Nanobody variants against a Bacillaceae aldolase

The starting design was a 125-residue nanobody modelled against an aldolase from Bacillaceae, possibly a single domain of it. It lay across the target's strands, with CDR3 reaching a neighbouring helix.

Target sequence: MLVTKVTVKLHRGLQARNTALFVDKACSFTSDVILSKSGISSDGKKLMRVMDLNVKDGDEIMLMVNGCDEHVTFDTLKSFLLDE

Starting design: EVQLLESGGGEVQPGGSLRLSCAASGFTISKSWTSWYRQAPGKQREWVSTISDEGILFYAESVKGRFTISRDNAKNTLYLQMSSLRAEDTAVYYCAKIEMKPISDGDLYWYRQYWGQGTLVTVKP

In silico complex, binder last:
């Protein structure tokens, strides 16, 4: 299991298109993906759950990844949130 | 010496509620990563919920909205409030202390767990 705090560096945060892109990337992996903001957690593979977090550019969130492919999942999603 | 003692398990009807407790000794809960896991008969132990050292809460999707992890730092005790219980929630529930190993600045690896003995929760069919 891998965990990090991420200060999001997406110009429009996780809104409509960015949320869809994030969720699509997360769904391409078998690992569980959890996002948390301000003590509220959501399944990172559920579009509406991630949208409900209302993650904005500059927000601090927690990314938690657990599974057999957790390293590639973690690196991919962390890089996406940091616009790398 | 790290010790974890779970309690509060029992039998409950579907839709019912239970509160599990985990009394900790040998470490400070408020400065630690602590979790609940569960193991149903014939299944692998599965992660349920985690609270970070900073109080960030994580839930497995199967329990989100029904279970609440919390802690009482003065009593050095971890809790799991379970509600809207279903037959599939029947399991032995384990409290765990999680040791995290830093990989890079800000990134943590879940390195080692210390387990309690577990408490049985039975949701009647």
């Amino acid at each position: 299991m891998l965990v990090t705090k991420v200060t999001v560096k997406l110009h429009r945060g996780l809104q409509a298109r960015n949320t869809a892109l994030f969720v699509d990337k997360a769904c391409s992996f078998t690992s569980d993906v959890i996002l948390s903001k301000s003590g509220i957690s959501s399944d990172g593979k559920k579009l509406m759950r991630v949208m409900d977090l209302n993650v904005k550019d500059g927000d601090e969130i927690m990314l938690m990844v657990n599974g057999c492919d957790e390293h590639v999942t973690f690196d991919t999603l962390k890089s996406f949130l940091l616009d790398e | 010496e790290v010790q974890l003692l779970e309690s509060g398990g029992g039998e409950v009807q579907p839709g019912g509620s239970l509160r599990l407790s985990c009394a900790a000794s040998g470490f400070t809960i408020s400065k630690s990563w602590t979790s609940w896991y569960r193991q149903a008969p014939g299944k692998q132990r599965e992660w349920v919920s985690t609270i970070s050292d900073e109080g960030i809460l994580f839930y497995a999707e199967s329990v989100k909205g029904r279970f609440t992890i919390s802690r009482d730092n003065a009593k050095n005790t971890l809790y799991l409030q379970m509600s809207s219980l279903r037959a599939e929630d029947t399991a032995v529930y384990y409290c765990a202390k999680i040791e995290m190993k830093p990989i890079s600045d800000g990134d943590l690896y879940w390195y080692r767990q210390y387990w309690g003995q577990g408490t049985l929760v039975t949701v009647k069919p």

Structures and outcomes were computed, not measured, with each change judged by how a prediction model rated the interface. Numbering is sequential along each chain and follows no antibody scheme.

The binder's CDR3 formed backbone hydrogen bonds from Gly106, Leu108 and Trp110 to target Thr4, Val3 and Met1, respectively. Its Tyr109 rested on target Leu2, and its Asp107 paired with target Lys78. Binder Trp33, Trp47, Ile56 and Phe58 covered a hydrophobic patch around target Met62 and Met64, while binder Glu54 and Glu61 formed salt bridges with target Lys5 and Arg49. This was the first working design, the running best on which each trial was built.

Trial 1. Phe58Glu with Leu108Ile made predicted binding far weaker, and neither was kept. Binder Phe58 had covered target Met62 and Met64, and Leu108 had paired its backbone with target Val3. The variant could not be placed reliably, so its contacts were unknown. A carboxylate would plausibly suit the methionines poorly, but either replacement could have caused the loss.

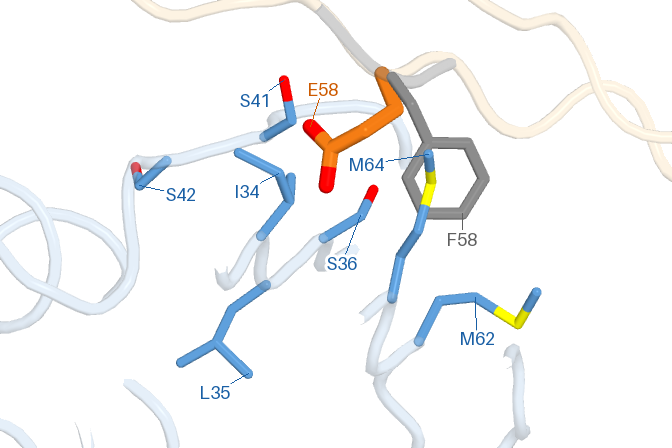
Phe58Glu, laid onto the earlier pose near target Ile34, Met62 and Met64, with the old side chain gray, the new one orange and target residues blue. Only one of the repeated predictions is pictured each time, with dashes for its possible hydrogen bonds; the description keeps to bonds found in a majority of the models.

Trial 2. Ile56Met with Tyr59Glu scored about level with the working design, which stayed in place. Binder Met56 lay against target Met62 as isoleucine had, and position 59 only grazed target Ile34 and Ser41 with either side chain. The unchanged contacts suggested some tolerance at both positions.

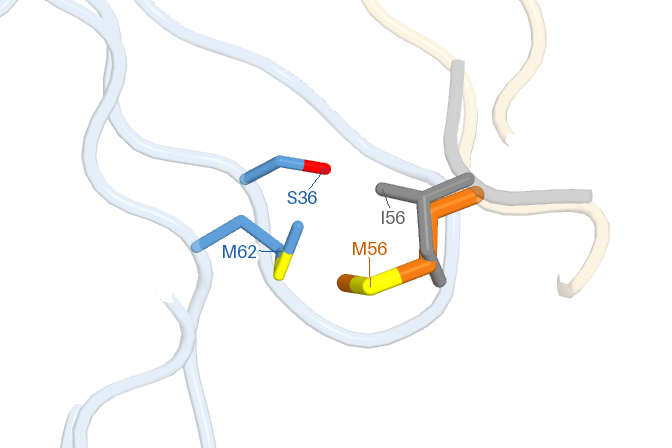
Ile56Met beside target Ser36 and Met62.

Trial 3. With Pro102Glu and Asp107Val, the binder was predicted to bind more tightly, and both were carried forward. Position 102 had no lasting target contact before or after. Binder Val107 gave up aspartate's hydrogen bond to target Thr4 and salt bridge to Lys78, but stayed against Phe74. A nonpolar group may suit that ring better. Binder Lys64 also no longer sat near the like-charged target Arg49. Neither replacement could be credited alone.

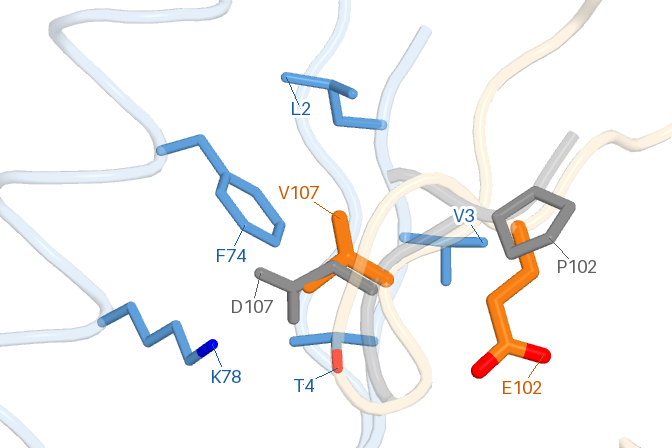
Asp107Val and Pro102Glu, with target Thr4, Phe74 and Lys78.

Trial 4. Ile56Tyr with Phe58Gln scored below the working design and was dropped. Binder Ile56 had touched target Met62, and Phe58 had spanned target Ser36, Met62 and Met64. No dependable pose emerged. As in trial 1, a polar replacement for Phe58 accompanied a loss, hinting that this patch preferred a hydrophobic partner, though a second change again clouded the comparison.

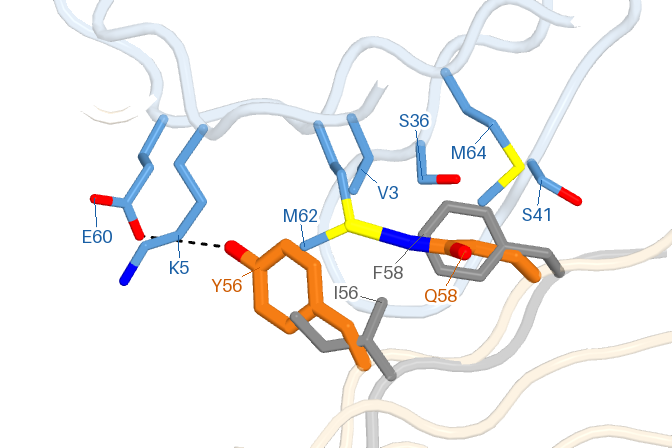
Phe58Gln and Ile56Tyr near target Ser36, Met62 and Met64.

Trial 5. Lys101Arg left predicted binding essentially unchanged and was not adopted. Neither side chain at this CDR3 position engaged the target consistently, and the positive charge was preserved, so the interface probably saw little difference.

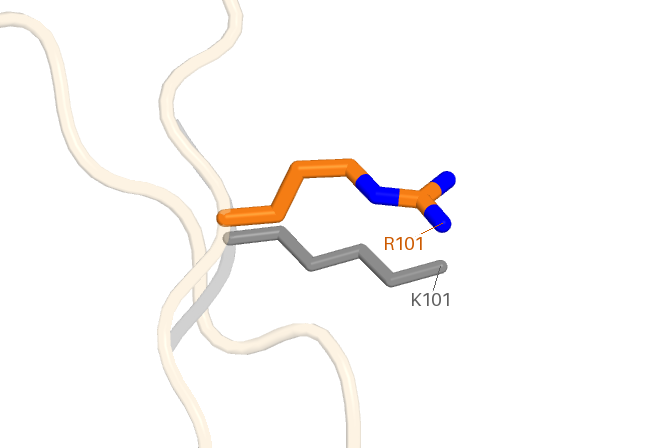
Lys101Arg, with no target residue near enough to be drawn.

Trial 6. Val107Tyr with Leu108Ile was far less likely to bind, by the model, and was set aside. Binder Val107 had rested on target Phe74, while Leu108 both hydrogen-bonded to and leaned against target Val3. The new pose was too uncertain to interpret. Extra bulk at 107 or branching close to the backbone at 108 might have disturbed this stretch of CDR3; Leu108Ile had also been part of the large loss in trial 1.

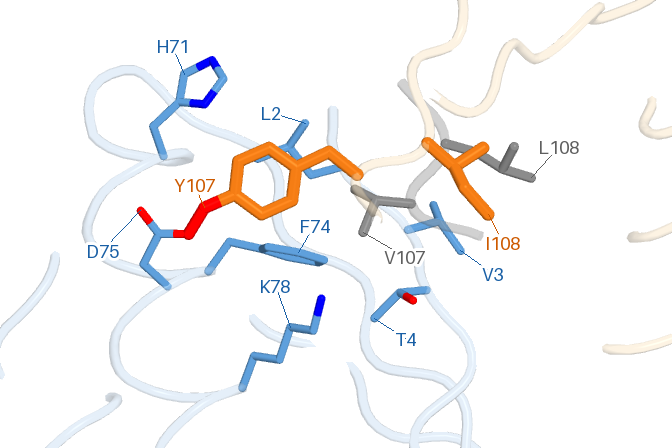
Val107Tyr and Leu108Ile near target Val3, Thr4 and Phe74.

Trial 7. Trp33Phe and Val107Ile were together predicted to destabilize the complex greatly, so the working design stood. Binder Trp33 had contacted target Val3 and Met62, and Val107 had met target Phe74. Both replacements preserved hydrophobic character, yet the model found no convincing placement. The earlier contacts did not explain so large a drop.

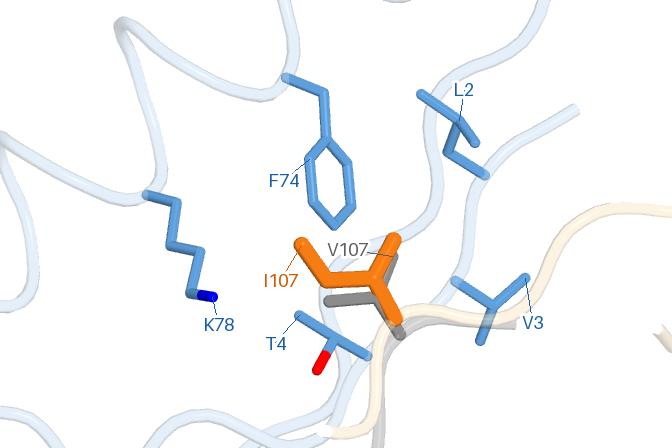
Val107Ile near target Thr4, Phe74 and Lys78.

Trial 8. Ile56Ala made no appreciable difference to predicted binding and was not retained. Binder Ala56 only brushed target Met62, where isoleucine had sat firmly. Since this replacement came alone, it suggested that the packing at position 56 contributed little.

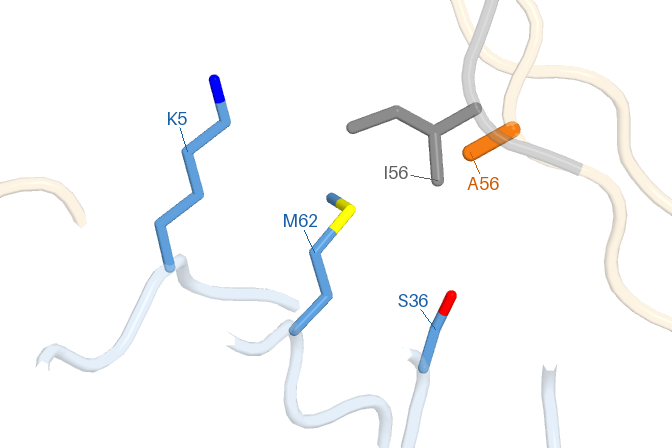
Ile56Ala with target Lys5, Ser36 and Met62.

Trial 9. Trp33Tyr with Trp110Ala scored far above the working design and took its place. Binder Tyr33 lost tryptophan's contact with target Met62 and only skimmed Val3. Binder Ala110 kept both the backbone hydrogen bond and the packing with target Met1. Elsewhere, binder Met100 settled on target Val3 as Leu108 stopped leaning on it, and binder Tyr109 reached target His71. Removing bulk may have let CDR3 seat better, although the share of each replacement was unresolved.

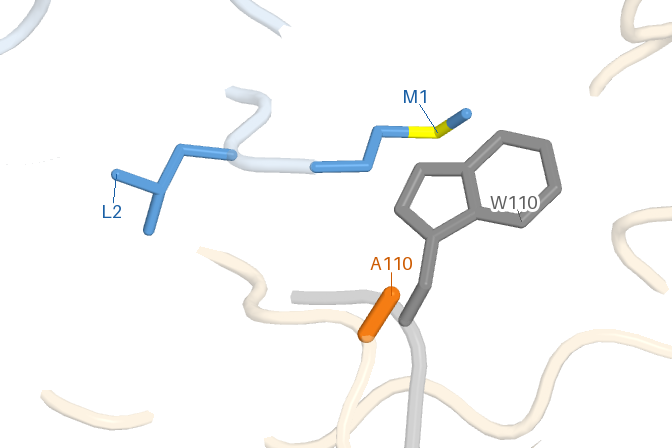
Trp110Ala beside target Met1 and Leu2.

Trial 10. Ala110Gly strengthened predicted binding and entered the working design. Binder Gly110 retained the backbone hydrogen bond to target Met1 while losing alanine's packing against it, so no added contact accounted for the gain. Glycine's small size or wider range of backbone angles may have eased the pairing with the end of the target chain.

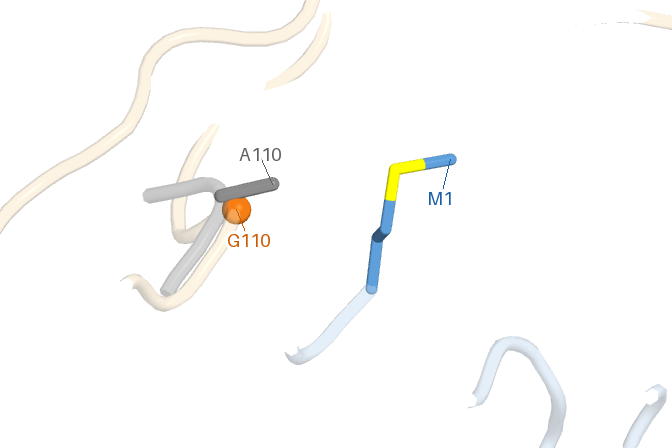
Ala110Gly beside target Met1.

Trial 11. Tyr33Phe with Ile56Val was about as likely to bind, by the model, as the working design, which was kept. Binder Phe33 pressed against target Val3, whereas tyrosine had made only glancing contact with Met1 and Val3. Binder Val56 still met target Met62. The hydroxyl at 33 appeared dispensable here, and the closer packing brought no evident benefit.

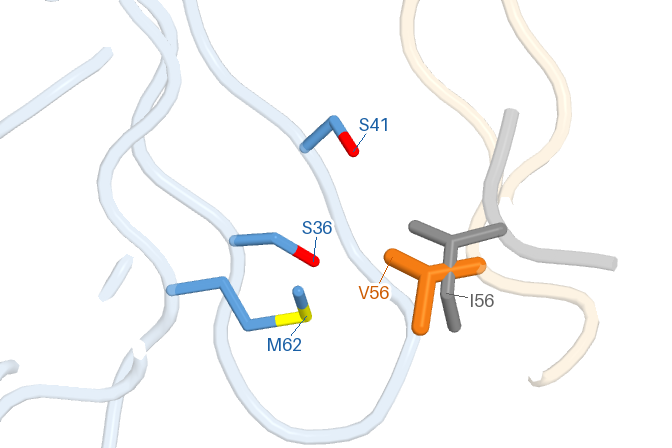
Ile56Val with target Ser36, Ser41 and Met62.

Trial 12. After Ile56Asn and Tyr59Leu, predicted binding was much the same, and neither was taken forward. Binder Asn56 stayed against target Met62 despite its polarity, and Leu59 made the same marginal contact with target Ile34 as tyrosine. Both positions again seemed permissive.

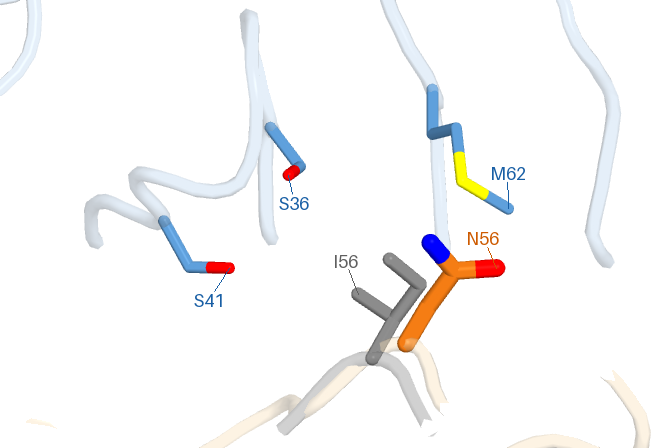
Ile56Asn with target Ser36, Ser41 and Met62.

Trial 13. The Leu108Val variant was predicted to bind more weakly, so leucine stayed. Binder Val108 preserved the backbone hydrogen bond to target Val3 and even added packing against it, leaving no lost contact to blame. Like the isoleucine of trials 1 and 6, valine branches at its first side-chain carbon, the beta carbon. That shape may fit poorly where the two backbones meet.

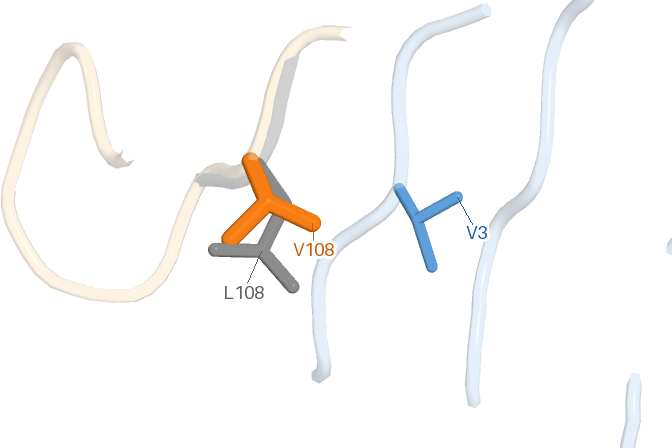
Leu108Val beside target Val3.

Trial 14. Val107Phe with Tyr109Leu scored far below the working design and was discarded. Binder Phe107 added target Leu2 and Thr4 to the existing Phe74 contact, while Leu109 kept target Leu2 but lost His71. Farther away, binder Tyr37 lost its hydrogen bond to target Asn66, and binder Phe58 came off target Met62. These distant losses suggested that one or both replacements had shifted the binder on the strands.

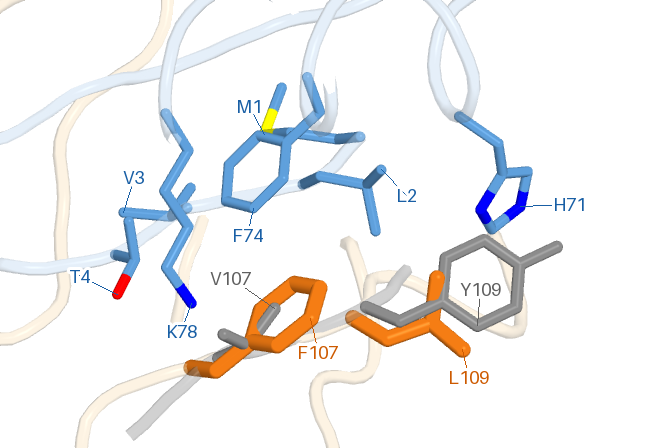
Val107Phe and Tyr109Leu with target Leu2, Thr4, His71 and Phe74.

Trial 15. Val107Ile with Gly110Ala was predicted to destabilize the complex and was not kept. Binder Ile107 reached target Lys78 as well as Phe74, and Ala110 regained packing with target Met1 alongside the backbone bond. Alanine had already ranked below glycine in trial 10, so that reversal could account for the decline, leaving isoleucine's own effect uncertain.

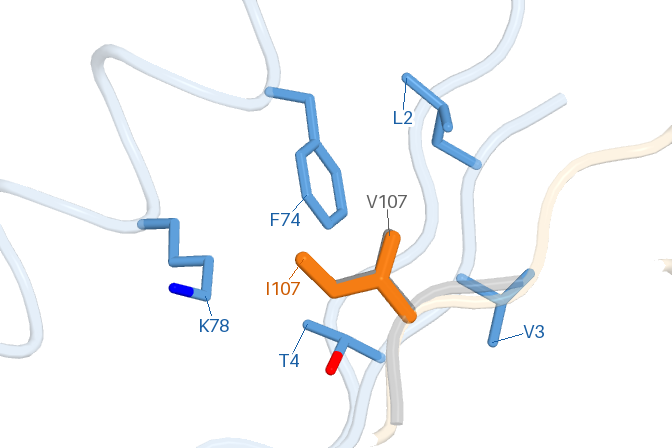
Val107Ile beside target Phe74 and Lys78.

Trial 16. With Tyr33Phe and Leu108Thr, predicted binding was far weaker, and the working design was unchanged. Binder Phe33 again sat against target Val3. Binder Thr108 kept the backbone pairing with that residue and added a hydrogen bond to its backbone, so the contacts did not explain the loss. Because Phe33 had been tolerated in trial 11, suspicion fell on threonine, another beta-branched residue and a polar one as well.

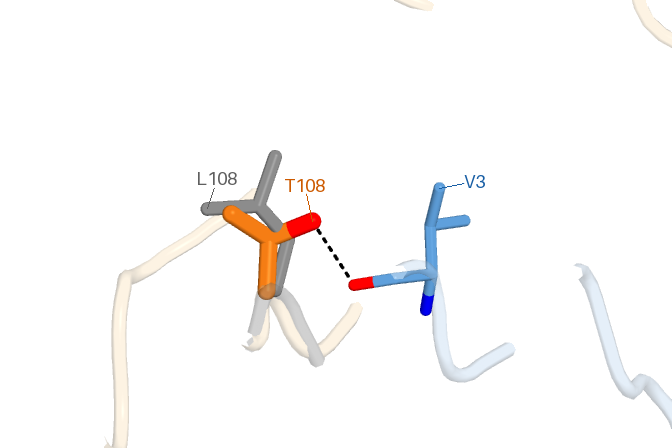
Leu108Thr beside target Val3.

Trial 17. Met100Gln made the design less likely to bind, by the model, and methionine was retained. Binder Met100 had lain against target Val3, whereas glutamine held no persistent contact. The side chains are similar in length, so the loss probably came from offering a polar amide to a nonpolar surface.

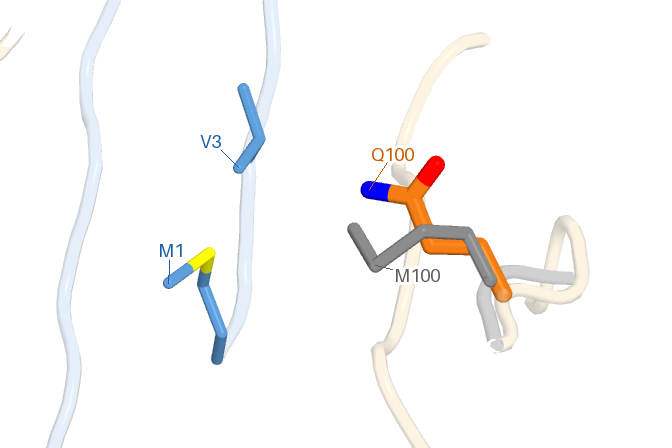
Met100Gln near target Met1 and Val3.

The best design overall was the working design from trial 10. It carried Trp33Tyr, Pro102Glu, Asp107Val and Trp110Gly, scored far above the start, and had a confidently predicted interface.

Final design: EVQLLESGGGEVQPGGSLRLSCAASGFTISKSYTSWYRQAPGKQREWVSTISDEGILFYAESVKGRFTISRDNAKNTLYLQMSSLRAEDTAVYYCAKIEMKEISDGVLYGYRQYWGQGTLVTVKP

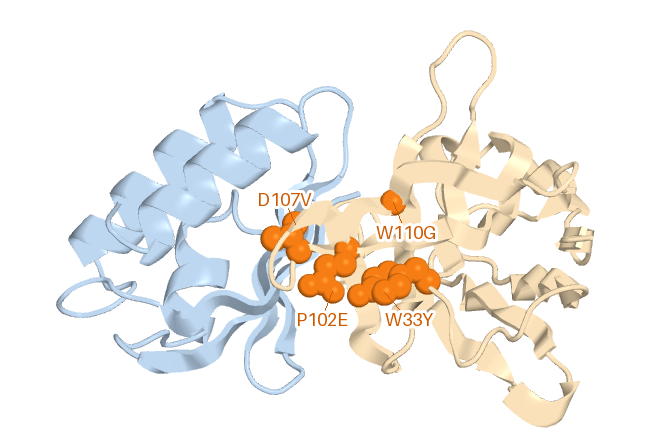
The whole final complex, with the target pale blue, the binder pale orange and side chains that differ from the start as orange spheres.

Against this target, the predictions favored a CDR3 whose backbone hydrogen-bonded to the start of the target chain, through binder Gly106, Leu108 and Gly110. At 110, glycine was preferred to alanine, and at 108 leucine outranked every beta-branched alternative. Hydrophobic contacts flanked this pairing: binder Met100 on target Val3, Val107 on target Phe74, and Tyr109 on target Leu2 and His71. The preferences for a compact nonpolar residue at 107, tyrosine at 109 and a ring smaller than tryptophan at 33 rested on paired replacements.

Across the strands, the favored design kept binder Trp47 and Phe58 as aromatic cover for the patch formed by target Ile34, Met62 and Met64. Binder Tyr37, Glu54 and Glu61 supplied polar links to target Asn66, Lys5 and Arg49, though these three and Trp47 were never varied. Binder positions 56, 59 and 101 tolerated change.

The predictions argued against beta-branching at 108, a polar residue at 100 and, less directly, polar residues at 58 or anything larger than valine at 107. Extra contacts alone were a poor guide, since several variants gained them while predicted binding weakened.